# Minibinder interactions with an Acholeplasma YdhG-like protein

The starting design was a 67-residue minibinder modelled against the YdhG-like domain-containing protein of Acholeplasma laidlawii.

Target sequence: MSVKEVVFVAKFESVESYLNSLSGKSLKYVETIRSLILNLNKDIHEYSAYGLLAYKVNGYTCYIGGFANHVGIYGPISDVIKLYKEPLQSYKVSKGTIQFPLDKPLDLMLIEKIIKTSLHL

Starting binder: MSPNEEALAELRKLMRAFVEDGAMTRERFDETVQDLRDDGIENVNIVGIMKDLLSNARKVKRAAEAQ

The two are predicted to dock like this:
């Protein structure tokens, strides 16, 4: 038990407090993706962690976050990125991150596939 | 050691674990960490995220080996 290395780095105590820190298009996009994720499976556990929103099910975790010019999805492993290489080719992608710019509409079908595959749904 | 220095030490250990597991090359690990930094995520929180990504990768590996 005794190891809580992030107690004083918990900038947001709740999902509500995280969402309240966002505004404008960043908030709109995060809320849209959040609703999509929560509708994928009743067993998904949502929580605030690391300055992001976290989603856990089947022992897998992924994250979303809103920023000044994009929303990010964190947690896709390289196999997920390879599987969706073609539709992702116009986005900024690394081994564990995908960025969706706020100046483009969200591709919800792509995001759904990425999240389902990442969480093994 | 400062919290930032502790986080950097943890990131080095995580990088080795990813490489030893074959889950990422060092270069790809460094790019992932830099992308998180560019988003303004502090090193202590990057450690937490990368620990979860390693856990994901290990779970995929264990599931594949059990097949």
């Amino acid at each position: 038990m005794s190891v809580k290395e992030v107690v004083f780095v918990a900038k947001f105590e709740s999902v509500e407090s995280y969402l309240n820190s966002l505004s404008g298009k960043s908030l709109k996009y995060v809320e849209t993706i959040r609703s999509l994720i929560l509708n994928l499976n009743k067993d998904i556990h949502e929580y605030s962690a690391y300055g992001l929103l976290a989603y856990k099910v089947n022992g897998y975790t992924c994250y979303i976050g809103g920023f000044a010019n994009h929303v990010g999805i964190y947690g896709p492993i390289s196999d997920v990125i390879k599987l969706y290489k073609e539709p992702l080719q116009s986005y900024k992608v690394s081994k564990g991150t995908i960025q969706f710019p706020l100046d483009k509409p969200l591709d919800l079908m792509l995001i759904e596939k990425i999240i389902k595959t990442s969480l093994h749904l | 050691m400062s919290p930032n220095e502790e986080a950097l030490a943890e990131l080095r250990k995580l990088m080795r674990a990813f490489v030893e597991d074959g889950a990422m090359t060092r270069e790809r690990f460094d790019e992932t960490v830099q992308d998180l930094r560019d988003d303004g995520i502090e090193n202590v929180n990057i450690v937490g995220i990368m620990k979860d990504l390693l856990s994901n990768a290990r779970k995929v590996k264990r599931a594949a080996e059990a097949q």

Two binder helices lay against the target's strands and loops. On helix 2, binder D35, L36 and D39 met a patch that included target F67, H70, Y74, K92 and S94. Helix 3, from binder N45 to V60, ran past target Y50, Y63 and Y60.

All structures and binding outcomes here were computed, not measured. Each candidate was made from, and compared with, the best design up to that point, called the reference.

## The helix 2–3 turn and the far end of helix 3

L36F/I41V/V44I was computed to be unfavorable. Binder L36 had rested on target Y74 and binder I41 on target L52, while V44 had no steady partner. The candidate could not be placed reliably, and no single mutation could be blamed.

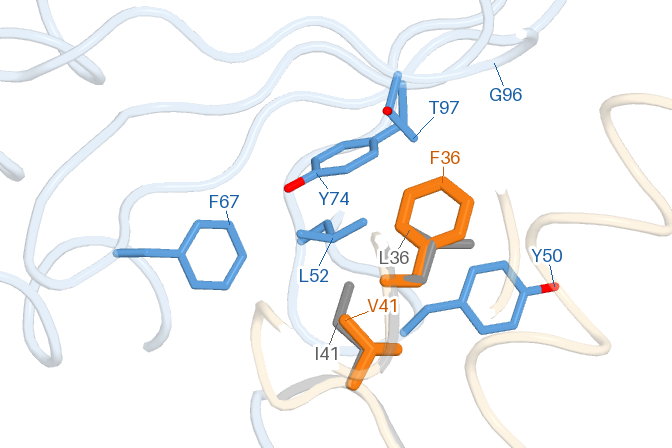
L36F and I41V on the earlier pose near target L52 and Y74, with old side chains gray, new ones orange and target residues blue. Dashes in these pictures mark polar contacts in a single prediction; the description keeps to bonds found in a majority of the models.

K59N was expected to enhance affinity and became the reference. The lysine had leaned against target G59 and Y60. Asparagine kept the Y60 contact and hydrogen-bonded to the G59 backbone, while its own backbone bonded to Y60. These added bonds plausibly explained the gain.

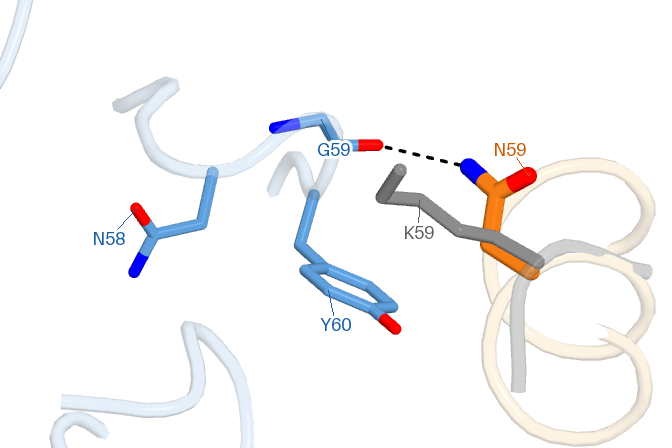
K59N beside target N58, G59 and Y60.

## Facing the target's glycine loops

T32F was expected to hurt. On helix 2, threonine's hydrogen bond to target S94 gave way to a ring lying against target G96 and T97. The binder shifted and its D35 lost a salt bridge to target K92, suggesting that the ring needed more room than was available.

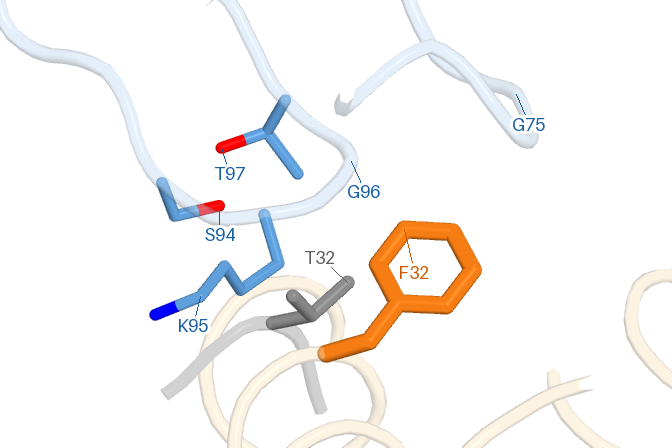
T32F near target S94, G96 and T97.

On helix 3, L53Y was computed to be unfavorable. Tyrosine retained leucine's contact with target G75, reached P76 and hydrogen-bonded to the G75 and G96 backbones. However, the binder moved, losing the K92 salt bridge and contacts with target F67 and L52. Those losses may have outweighed the new bonds.

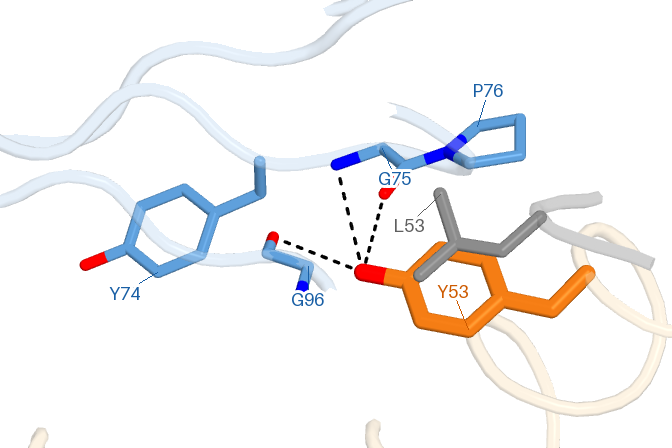
L53Y among target G75, P76 and G96.

## Around target Y74, Y50 and Y60

L36M/D39A/I41L was expected to reduce affinity. Alanine could not make binder D39's hydrogen bonds to target H70 and Y74. The binder adopted a different pose, with position 36 moving from target Y74 to Y50, and position 41 from target L52 to Y63 and G75.

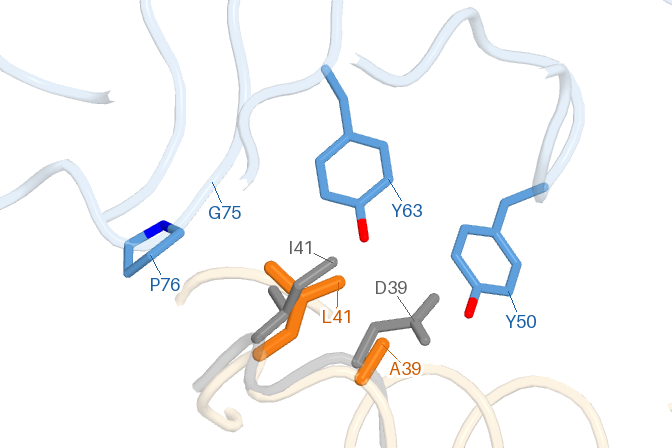
D39A and I41L near target Y50, Y63 and G75, with the old binder laid onto the new pose.

N45V was expected to hurt badly. The helix 3 asparagine had lain against target Y50, and with valine no dependable pose emerged. A β-branched side chain may have suited the helix or the neighboring ring poorly.

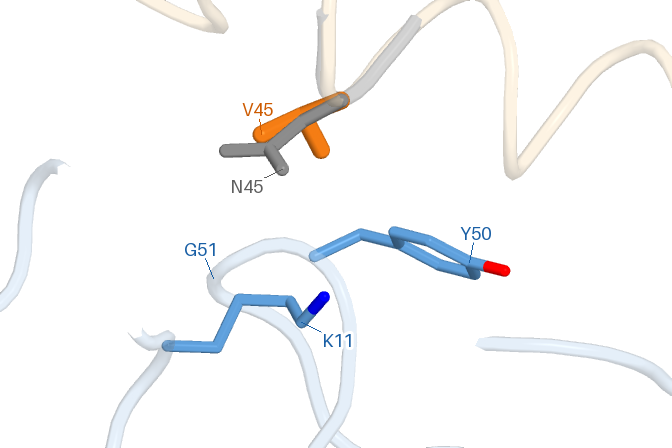
N45V on the earlier pose beside target Y50 and G51.

For D39V/E42A/N45Q, a large reduction in affinity was expected. Binder D39 had bonded to target H70 and Y74, binder E42 had touched target F8, and binder N45 had met target Y50. The new placement was uncertain. Valine's inability to form those side-chain bonds was one possible cause.

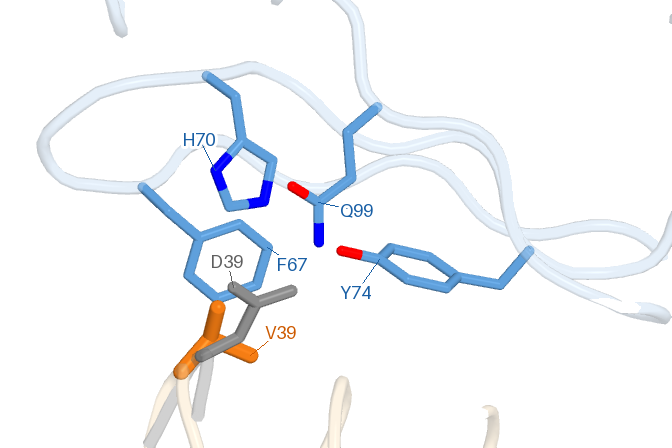
D39V with target F67, H70 and Y74.

G48E/N56Y/R58I was computed to be strongly unfavorable and gave no trustworthy pose. Binder G48 had grazed target Y50 and Y63, binder N56 had met target Y60 and bonded to the T61 backbone, and binder R58 had lacked a steady partner. Larger residues at 48 and 56 may have crowded the interface.

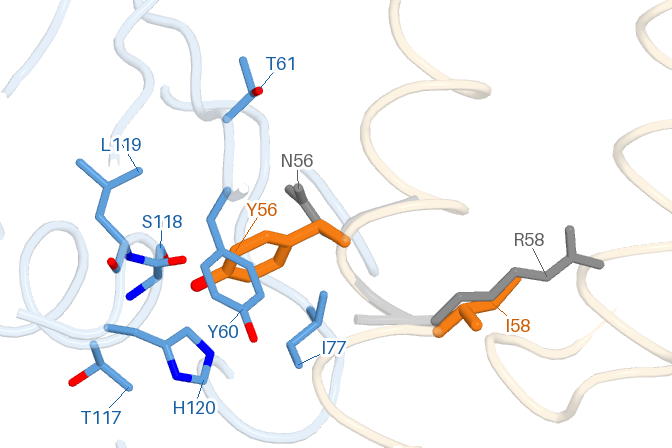
N56Y and R58I on the earlier pose near target Y60, T61 and H120.

G48E/N56H/N59K was also expected to hurt greatly. It put glutamate next to the same target tyrosines and replaced both asparagines that had bonded to the target backbone, at T61 and G59. With no reliable pose, the recurring G48E was suspect, but so was the repeated loss of binder N56.

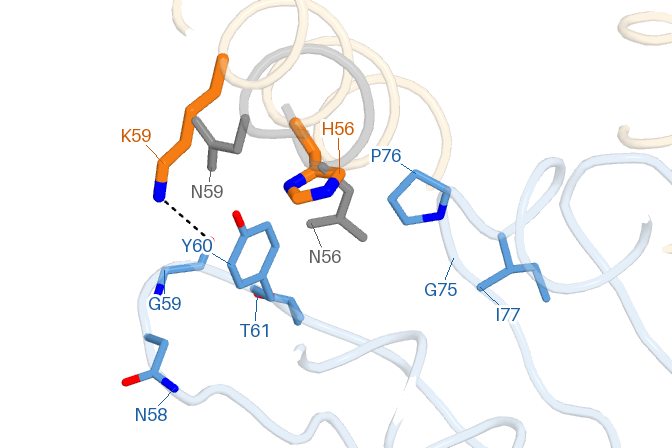
N56H and N59K near target G59, Y60 and T61.

Back on helix 2, L36V was expected to reduce affinity sharply. Leucine had reached target Y74, whereas the valine candidate could not be positioned with confidence. Hydrophobicity alone seemed insufficient, and leucine's length or helix preference probably mattered.

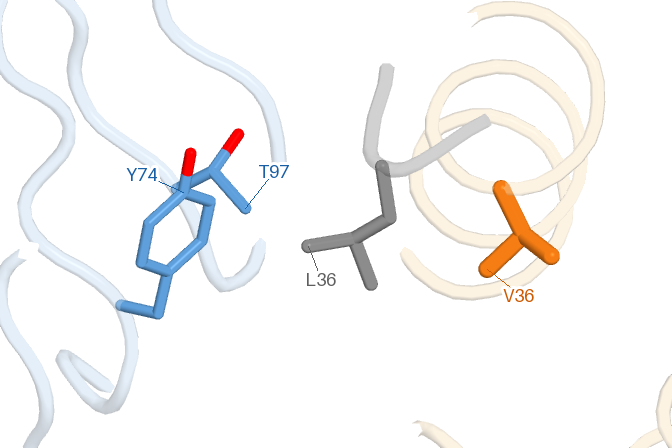
L36V on the earlier pose beside target Y74 and T97.

## The target's K92–G96 loop and the interface edges

D35Y/N59L/V60A was computed to be strongly favorable, and all three mutations entered the reference. Binder position 35 traded its salt bridge to target K92 and hydrogen bonds to S94 and T97 for ring packing against K92 and S94. Binder L59 contacted target G59 and Y60 without asparagine's hydrogen bonds. Position 60 went from resting on target I77 to skimming target Y60 and H120, and binder T32 gained contact with target G96. Packing may have served better than exposed polar bonds, which compete with water, but no mutation was tested separately.

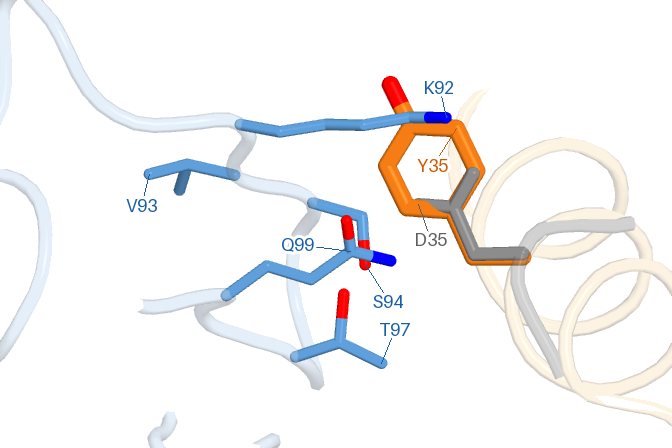
D35Y beside target K92, S94 and T97.

R28K/E31R/A60V was expected to hurt severely. Binder R28 had touched target K95, binder E31 had touched target S94, and A60 had made only glancing contact. No convincing pose remained. Reversing the charge at 31 near a lysine-bearing loop may have contributed.

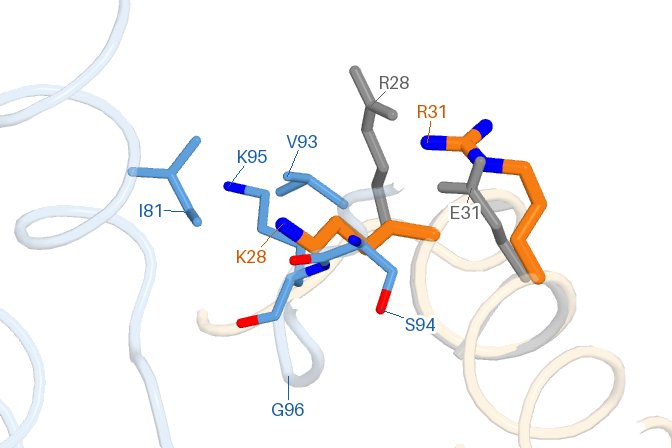
R28K and E31R on the earlier pose near target S94 and K95.

T32Y was expected to reduce affinity. Tyrosine gave up the bond to target S94, bonded instead to the G75 and G96 backbones, and lay along K95 to T97. Binder M24, E31 and D52 lost contact with target K95, S94 and T61, respectively. As with phenylalanine, fitting a ring here seemed to cost contacts elsewhere.

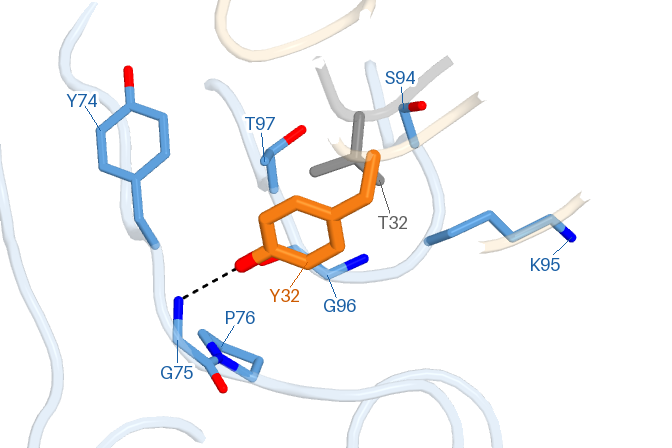
T32Y among target G75, S94, K95 and G96.

D39S was computed to be highly unfavorable. Aspartate had sat against target F67 while bonding to H70 and Y74. Serine bonded to target Y63 in a different pose, suggesting that a short, neutral side chain could not hold the original site.

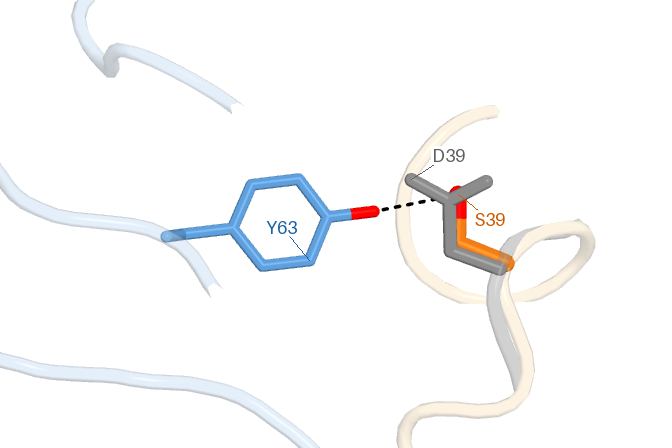
D39S near target Y63, with the old binder laid onto the new pose.

## The binder's loops and flanking helices

E42T was expected to help and was carried into the reference. Neither the outgoing glutamate nor the threonine made steady target contact from this loop, so the contacts did not explain the gain.

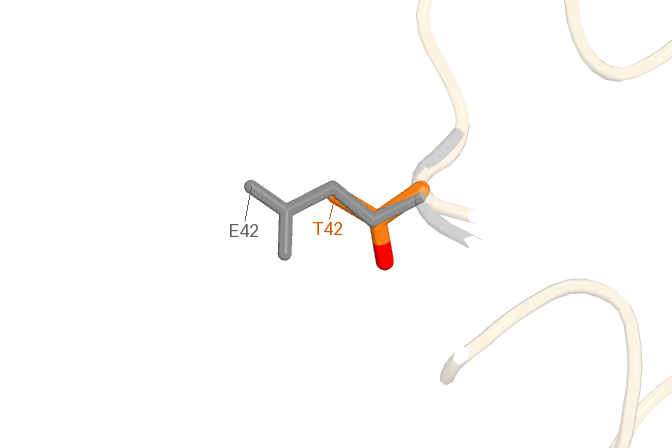
E42T, with no target residue close enough to be drawn.

T32Q/D39N/N45M was expected to reduce affinity greatly. It altered the binder's partners for target S94, the H70 and Y74 pair, and Y50 all at once, leaving the pose unresolved. Asparagine kept roughly aspartate's shape without its charge, but its share of the loss was unknown.

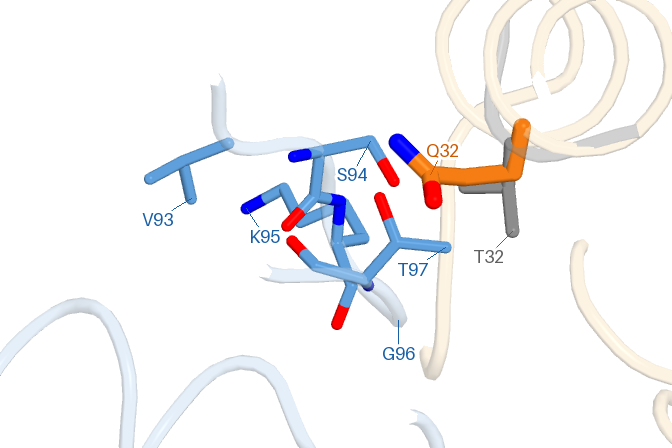
T32Q on the earlier pose near target S94 and G96.

A23I/L59Q/A60G was computed to be very unfavorable. Binder position 23 went from brushing target S78 to bonding with it through the binder backbone. Binder Q59 kept contact with target Y60 and added a backbone bond to it, but lost leucine's contact with target G59. Position 60 remained peripheral, although glycine may have loosened helix 3.

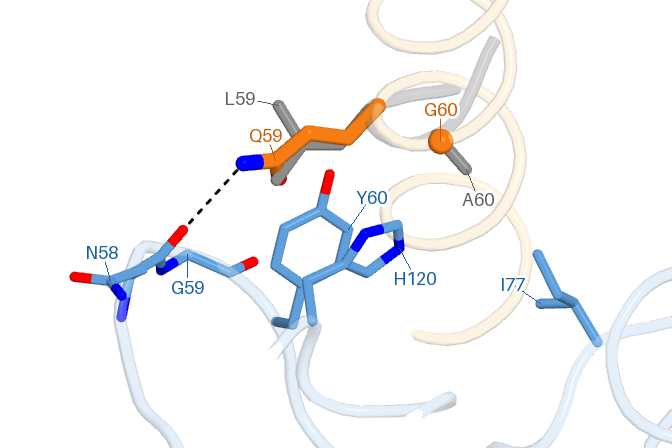
L59Q and A60G near target G59, Y60 and H120.

E31A was expected to hurt substantially. Glutamate had lain against target S94, and the alanine candidate had no reliable placement. That contact hardly explained so large an effect, though lost attraction to the target's nearby lysines would fit both this candidate and the one containing E31R.

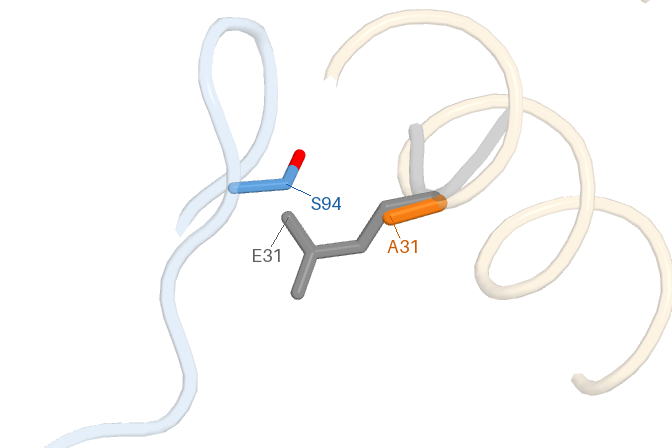
E31A on the earlier pose beside target S94.

## The whole interface

The best design was the E42T candidate, which differed from the start by D35Y/E42T/K59L/V60A. Its interface was confidently predicted, and together its mutations were expected to enhance affinity greatly.

Final binder: MSPNEEALAELRKLMRAFVEDGAMTRERFDETVQYLRDDGITNVNIVGIMKDLLSNARLAKRAAEAQ

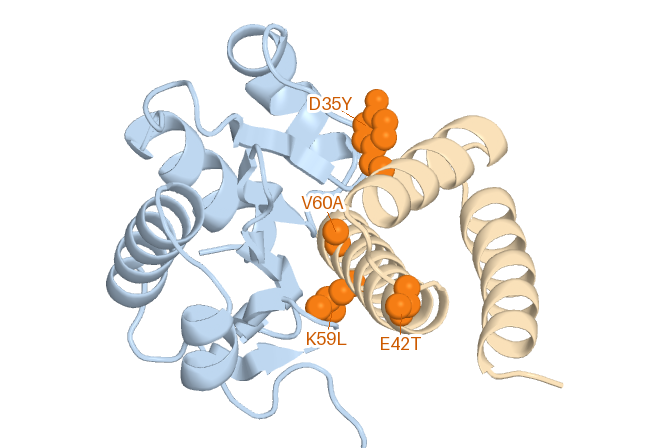
The whole final complex, with the target pale blue, the binder pale orange and side chains that differ from the start as orange spheres.

On binder helix 2, the predictions favored aspartate at 39 for target H70 and Y74, leucine at 36 against Y74, and glutamate at 31 with a small, hydrogen-bonding threonine at 32 beside target S94. On helix 3, they favored asparagine at 45 against target Y50 and leucine at 53 against target G75. Binder I49 and D52, both touching target Y63, were never varied, while G48 and N56 were replaced only in unfavorable combinations.

Binder Y35, L59 and A60 were favored as a set, supplying an aromatic ring by target K92, an aliphatic side chain by target Y60 and a small neighbor. Threonine was preferred at binder position 42 for no evident contact reason.

The predictions argued against aromatic rings at binder positions 32 and 53, valine at 36 or 45, and removal of the acids at 31 or 39. Extra hydrogen bonds were a poor guide to predicted affinity when they came at the expense of existing contacts.